Side-chain changes in a nanobody against a GFA family protein

The site on this GFA family protein, from an unclassified Defluviimonas, posed a problem of mixed chemistry: aromatic and aliphatic side chains lay beside charged loops, so a binder had to cover greasy surface while accommodating polar groups. All structures and binding effects described here were computed, and none was measured.

Target sequence: MRYEAEVFLHNGYICPCTICQRSTGQPAEITVLIRAGTLRYLKDEPKYYVSSADGKRGFCGTCRSRIVWQALRPDDDWLTNLTVGTLDRPGEVRVTRHIYADTQLP

Starting nanobody: QVQLQESGGGLVQAGGSLRLSCAASGHTSDIFGMGWFRQAPGKEREFVGAILVDYDMTSYADSVKDRFTISRDNAKNTVYLEMNNLKPEDTAVYYCAAVGYEYYYYSRFRYAKYWGQGTQVTVSS

Here is the predicted structure of the unmutated complex.
């Protein structure tokens, strides 16, 4: 699976929420927002599941990597995040925020 | 804590224009996005549009697309709603809302933590 998108490289996030923990199997998800309307899948498309009332998450059907979070409601369905580990150059992302620190593991 | 204050509402003829302002004060560095909602009498509050402050990215409800524009000042403390070609169905109380970064994946402008008191917009035919 291949994709392209315009990514806000200086605005990476660490999200330690329990949905992010379970969906990645990691203590936190490292993720980045994209510019709305710029995500294009070049080969295959991810397989999605609704992970909460507010969002769905997509993964590669072949390798099972978690790829994308997509907001579902009309007032925020323009919001899309990509997992940093699935970018071609993940080291270019600067993590600038921790969110939901109250669920962060020790 | 963030406080929001709307201004700029009033009475306008159909086809006219208004500019609403929402001034944010307090701990404004925590704001991820600011948006506008409206509520007509007897109706549910509806989304009008929003801006993600640090990304300069906007979105609008279909009913106001191409007529309304959201912008912000250079200090990112004030968000504006420019309303053009107003119609009687735009009559409502307009509310400013703000969401913080702590609710990024659960960021629901409709359930935003911070709300203004609202400003009345009345469009006469």
């Amino acid at each position: 699976m291949r994709y392209e998108a315009e990514v806000f490289l200086h605005n990476g996030y660490i999200c330690p929420c329990t949905i992010c923990q379970r969906s990645t199997g990691q203590p936190a998800e490292i993720t980045v927002l994209i510019r709305a309307g710029t995500l294009r899948y070049l080969k295959d498309e991810p397989k999605y599941y609704v992970s909460s009332a507010d969002g769905k998450r997509g993964f590669c059907g072949t390798c099972r990597s978690r790829i994308v979070w997509q907001a579902l409601r009309p007032d925020d369905d323009w919001l899309t995040n990509l997992t940093v580990g699935t970018l071609d150059r993940p080291g270019e992302v600067r993590v600038t925020r921790h969110i939901y620190a109250d669920t962060q593991l020790p | 804590q963030v406080q929001l204050q709307e201004s700029g509402g009033g009475l306008v003829q159909a086809g006219g224009s208004l500019r609403l302002s929402c001034a944010a004060s307090g701990h404004t560095s925590d704001i991820f996005g600011m948006g506008w909602f409206r509520q007509a009498p007897g109706k549910e509050r509806e989304f009008v549009g929003a801006i993600l402050v640090d990304y300069d990215m906007t979105s609008y409800a279909d009913s106001v697309k191409d007529r309304f524009t959201i912008s912000r000042d250079n200090a990112k403390n004030t968000v504006y709603l420019e309303m053009n070609n107003l119609k009687p169905e735009d009559t409502a109380v307009y509310y400013c809302a703000a969401v913080g970064y702590e609710y990024y994946y659960y960021s629901r402008f409709r359930y935003a933590k911070y709300w203004g008191q609202g400003t009345q917009v009345t469009v006469s035919s």

Residues were numbered sequentially along each chain, without an antibody numbering scheme. Each mutant was compared with the parent sequence, meaning the best design up to that point.

F32A/Y55R/Y101I replaced three binder aromatics. Phe32 had grazed the target's Tyr13, Tyr55 had hydrogen-bonded to it and contacted Phe8, Asn11 and Leu33, and Tyr101 had rested on Tyr13 and Arg97. The mutant was predicted to associate far less readily than the parent sequence. No reliable pose emerged, and no single mutation could be blamed.

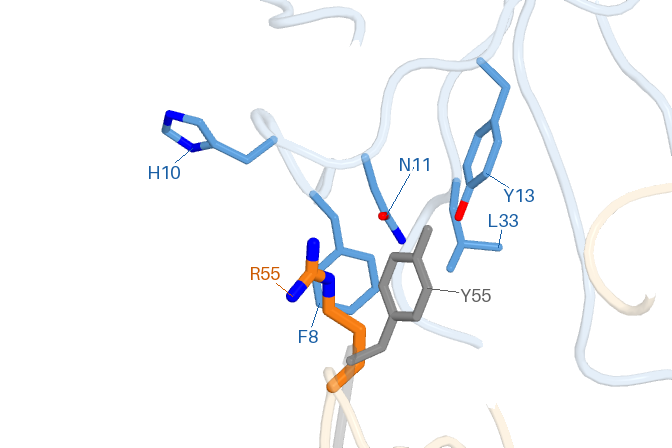
Y55R near target Phe8, Asn11, Tyr13 and Leu33, with the old side chain gray, the new one orange and target residues blue. Each close-up shows one of several predicted models, with close polar atoms joined by dashes; some don't hold up in repeat predictions, and the text doesn't count them.

S59F enlarged a CDR2 serine lying against the target's Trp78. According to the model, it likely diminished binding greatly. The complex could not be placed with confidence, perhaps because a phenyl ring did not fit beside the tryptophan.

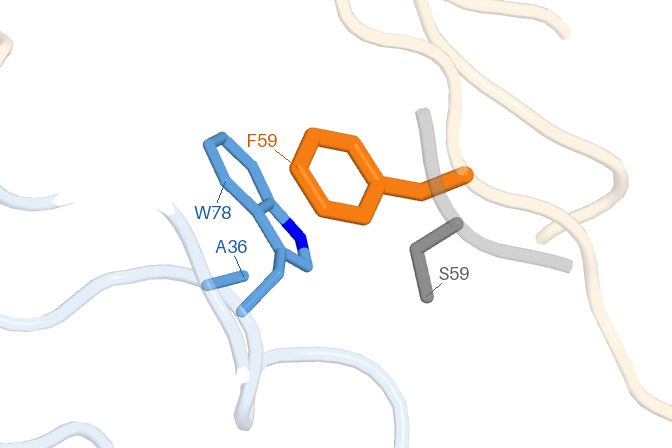
S59F with target Ala36 and Trp78.

Y101Q removed the CDR3 ring resting on target Tyr13 and Arg97. The computed result was a probable improvement, and the mutation was kept. Gln101 hydrogen-bonded to Arg97, while binder Tyr103 gained bonds to target Asp76 and Trp78. These polar contacts may have outweighed the lost ring packing in this background.

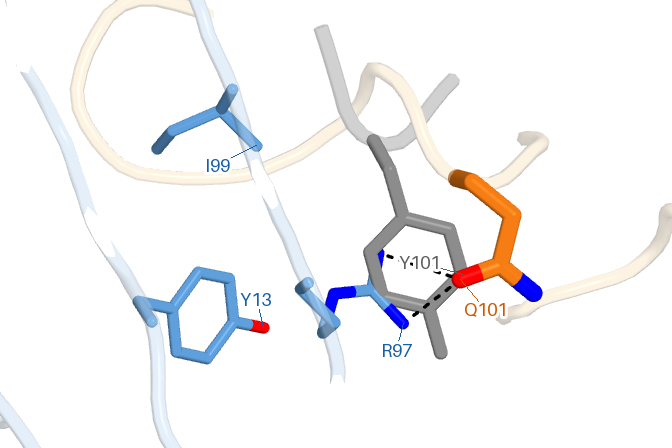
Y101Q with target Tyr13, Arg97 and Ile99.

G100L/E102S/R108P altered CDR3, where Gly100 had no steady contact, Glu102 brushed target Tyr100, and Arg108 paired with target Asp54 but lay near the like-charged Arg73. Once these mutations were introduced, the predicted interaction strengthened, and all were carried forward. Leu100 made no lasting contact, Ser102 bonded backbone to backbone with Tyr100, and Pro108 met target Asp76 and Leu79. Binder Ser107 took over Asp54 through a hydrogen bond. Relieved repulsion and a better-set loop were plausible but inseparable causes.

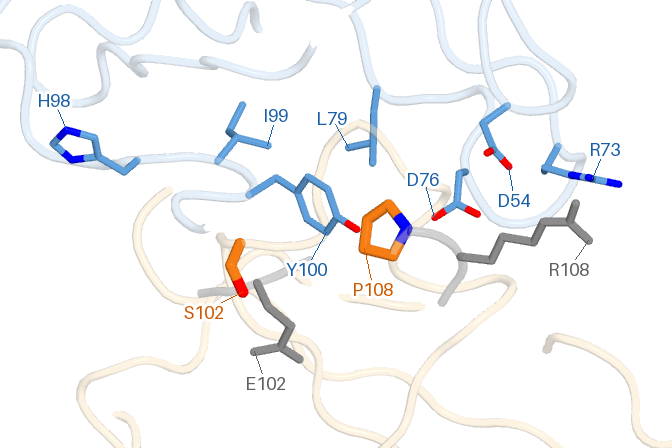
R108P and E102S with target Asp54, Arg73, Asp76, Leu79 and Tyr100.

S102I changed the serine whose backbone bonded to target Tyr100. What it did to predicted binding was reduce it. Ile102 lost that bond and only skimmed target Ile99, suggesting that a branched side chain disturbed the backbone's approach.

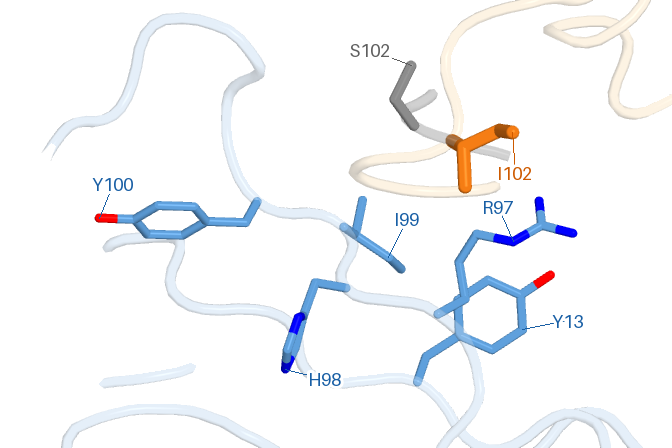
S102I with target His98, Ile99 and Tyr100.

F109L removed a ring that lay on target Asp75, Asp76 and Trp78, at a position whose backbone bonded to Asp76. With this mutation, the model gave looser binding. Leu109 made only marginal contact with Asp76, so leucine apparently could not fill the ring's place.

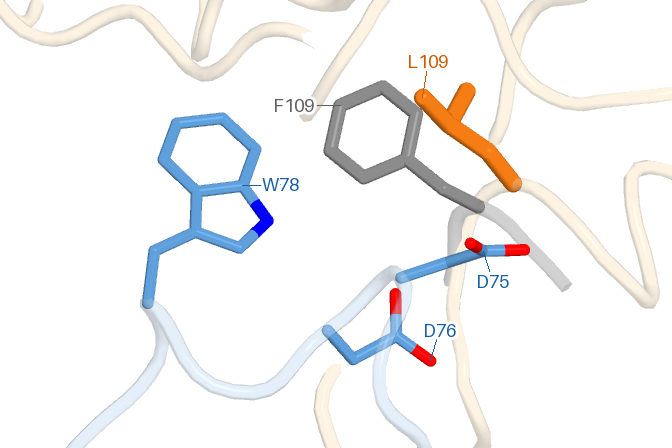
F109L with target Asp75, Asp76 and Trp78.

M57T shortened a CDR2 methionine spanning target Phe8, Leu33, Arg35, Ala36 and Trp78. This mutant was expected to associate much less readily than the parent sequence. It yielded no dependable pose, probably because threonine lacked the reach and flexibility to cover that largely nonpolar patch.

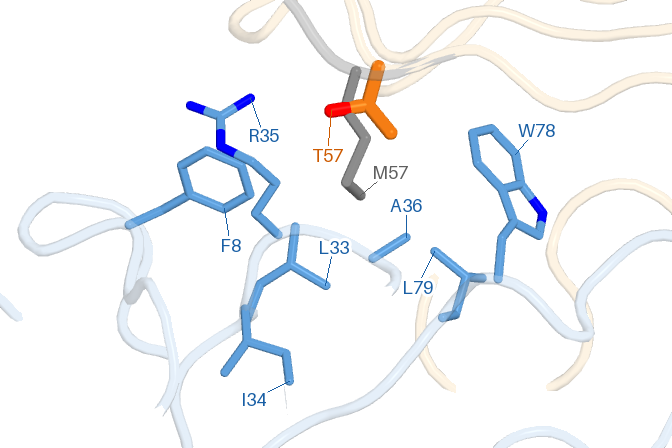
M57T with target Phe8, Leu33, Arg35, Ala36 and Trp78.

F109Y added a hydroxyl to the ring seated on target Asp75, Asp76 and Trp78. By the model's account, it likely diminished binding by a large margin. Tyr109 merely grazed Asp75, and binder Tyr104 came away from target Trp69 and Leu79. The hydroxyl may have been hard to accommodate, displacing the loop.

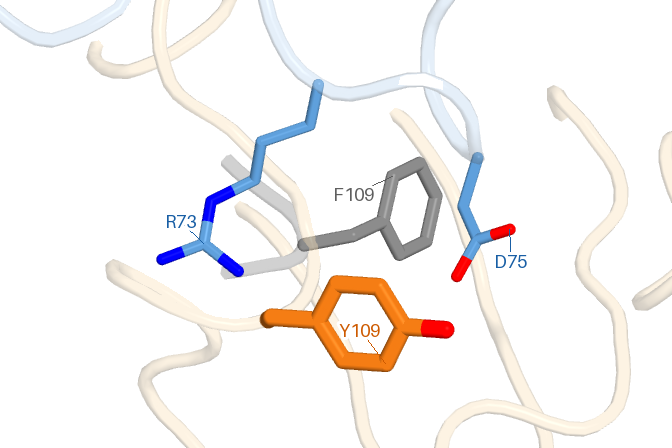
F109Y with target Arg73 and Asp75, the old binder laid onto the new pose.

Y55V removed a tyrosine that contacted target Phe8, Asn11 and Leu33 and hydrogen-bonded to Asn11, Tyr13 and Arg97. The prediction was a probable improvement, and the mutant became the parent sequence. Val55 touched only Phe8, while binder Phe32 gained target Leu79 and binder Tyr105 packed against target Glu29. The contacts did not fully explain the gain, though a smaller residue may have let other loops settle.

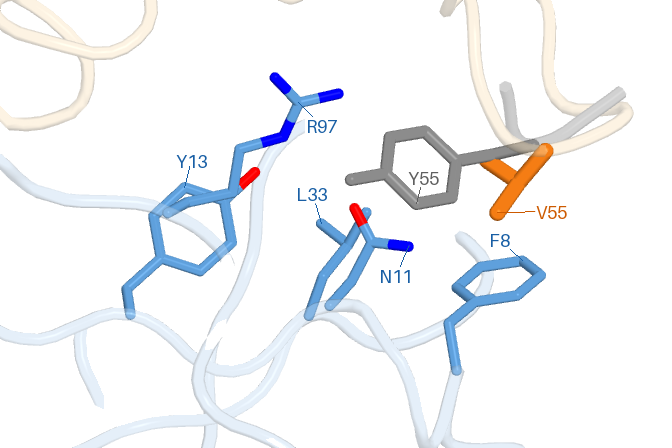
Y55V with target Phe8, Asn11, Tyr13, Leu33 and Arg97.

F109Y was then applied to this parent sequence, in which Phe109 also reached target Leu79. Once it was introduced, the modelled interaction weakened. Tyr109 retained Trp78 and the backbone bond to Asp76 but lost its other packing, again suggesting a poor fit for the hydroxyl.

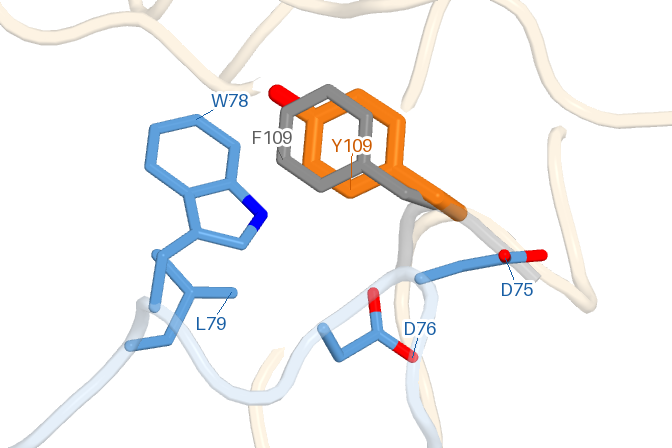
F109Y with target Asp75, Asp76, Trp78 and Leu79.

T58S/S102G trimmed Thr58, which brushed target Trp78, and Ser102, which lay against target Tyr100 and bonded to its backbone. The predicted effect was to reduce binding sharply. Ser58 behaved like the threonine, whereas Gly102 lost steady contact and binder Tyr104 left target Trp69. Glycine may have loosened CDR3, although neither mutation was tested alone.

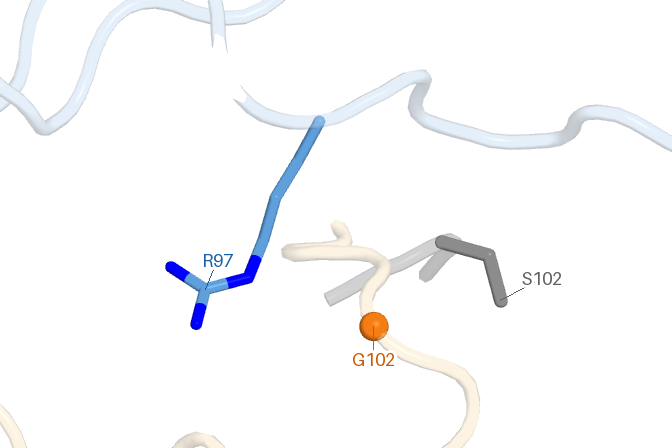
S102G with target Arg97, the old binder laid onto the new pose.

V55Y/L100G/Q101Y restored three starting residues. Val55 had touched target Phe8, Leu100 had no steady partner, and Gln101 had contacted target Arg97 and bonded to the His98 backbone. On their introduction, the model showed looser binding. Both tyrosines regained contacts with target Tyr13 and its surroundings, but binder Ser102 lost its backbone bond. That loss may have mattered more than the added packing.

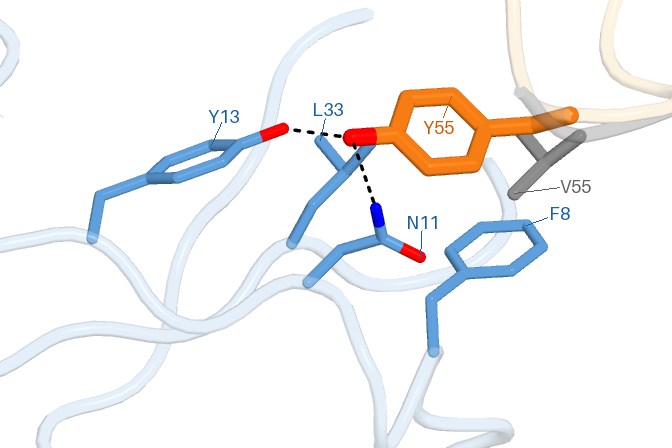
V55Y with target Phe8, Asn11, Tyr13 and Leu33.

Y104S removed a CDR3 ring nested among target Tyr13, Trp69, Leu79, Asn81 and Ile99 and hydrogen-bonded to Asn81. The mutant was predicted to associate less readily. Ser104 made only glancing contacts, the pose shifted, and binder Met57 left target Leu33. The ring had presumably anchored the nanobody's orientation.

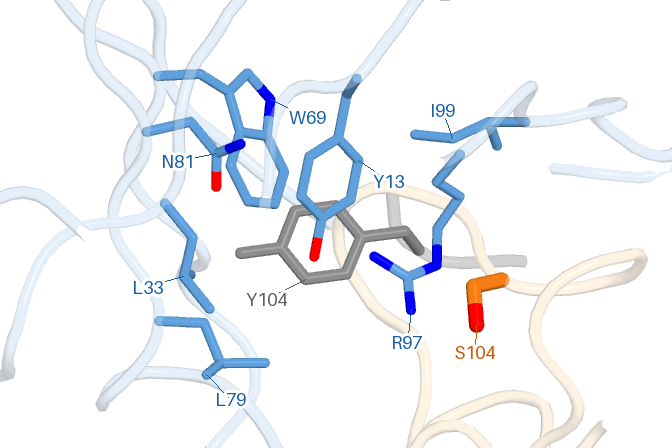
Y104S with target Tyr13, Trp69, Leu79, Asn81 and Ile99.

V99A/Q101Y changed Val99, which had no steady target contact, and Gln101, which engaged target Arg97 and the His98 backbone. The model indicated that the pair likely enhanced binding, and both were kept. Ala99 remained out of contact, Tyr101 covered target Tyr13 and Arg97, and the backbone of binder Ser29 bonded to Arg97. Since glutamine had earlier outperformed tyrosine, the preference at 101 seemed to depend on neighboring residues, possibly including the smaller Ala99.

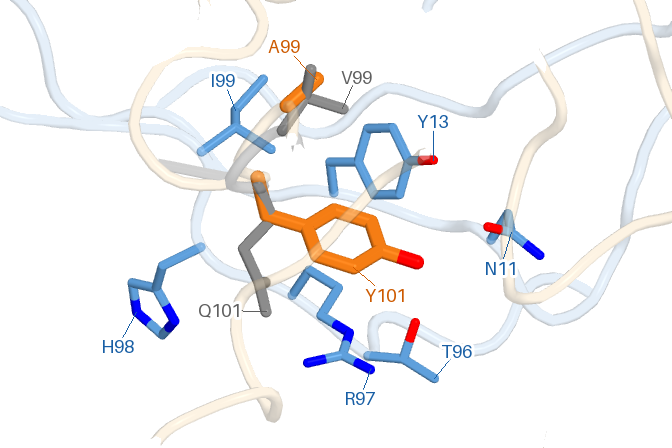
Q101Y and V99A with target Tyr13, Arg97, His98 and Ile99.

V55Y/S102E/P108R reverted Val55, which touched target Phe8, Ser102, which now only skirted target His98 to Ala101, and Pro108, which rested on target Leu79. The computed outcome was a probable impairment, and a large one. Tyr55 recovered broad contacts and Arg108 reached Leu79, but binder Ser107 lost its bond to target Asp54 and binder Tyr104 left Leu79. The larger residues may together have unseated CDR3.

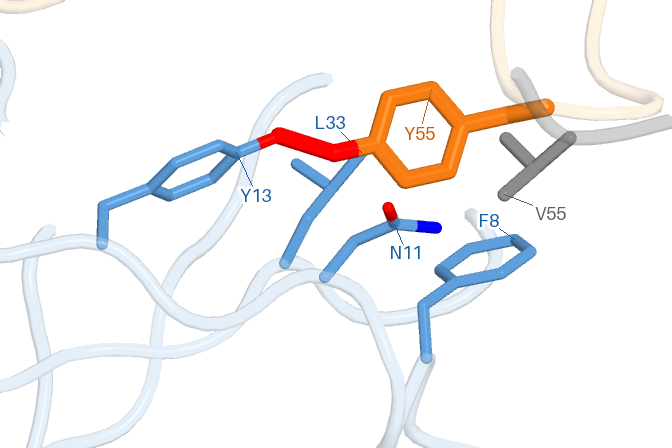
V55Y with target Phe8, Asn11, Tyr13 and Leu33.

F32W enlarged the CDR1 ring lying on target Leu79. Once it was introduced, the predicted interaction weakened. Trp32 kept Leu79 and hydrogen-bonded to target Tyr13, but binder Asp54 lost its salt bridge to target Arg97, and binder Phe109 slipped off target Asp76 and Leu79. The extra bulk probably disturbed neighboring contacts.

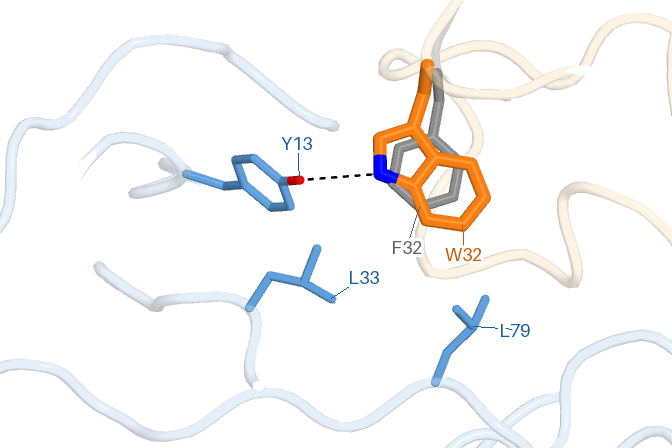
F32W with target Tyr13, Leu33 and Leu79.

The best design was the V99A/Q101Y mutant, which differed from the start by Y55V/V99A/G100L/E102S/R108P. It was predicted to bind far better than the starting nanobody, with a confidently modelled interface.

Final sequence: QVQLQESGGGLVQAGGSLRLSCAASGHTSDIFGMGWFRQAPGKEREFVGAILVDVDMTSYADSVKDRFTISRDNAKNTVYLEMNNLKPEDTAVYYCAAALYSYYYYSPFRYAKYWGQGTQVTVSS

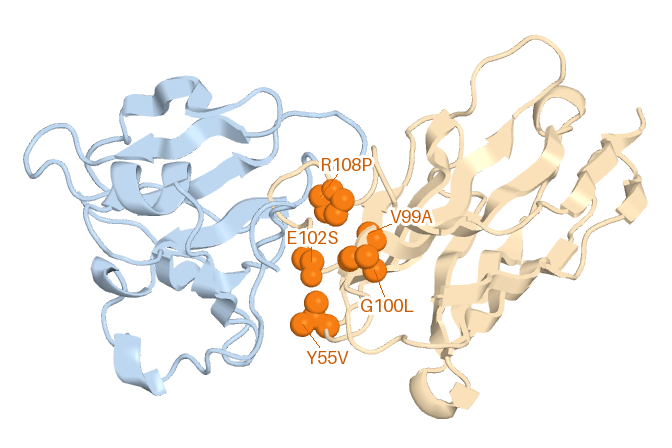
The whole final complex, with the target pale blue, the binder pale orange and side chains differing from the start as orange spheres.

Overall, the predictions favored closely fitted nonpolar packing. On the binder, this meant a long, flexible methionine at 57 across target Phe8, Leu33 and Trp78, a small residue at 59, phenylalanines at 32 and 109 against target Leu79, and Tyr104 in the pocket around target Trp69 and Asn81. Compact valine was preferred at 55. Serine at 102 and proline at 108 were favored together, while 101 accepted glutamine or tyrosine depending on context. Binder Tyr105 near target Cys15, Cys20 and Glu29, and the salt bridge from binder Asp54 to target Arg97, also supported the final interface but were never mutated.

The predictions disfavored added bulk at binder positions 32, 55, 59 and 102, shortening at 57 or 104, and either leucine or tyrosine at 109. New contacts at a mutated position were a poor guide when they came at the expense of established ones elsewhere.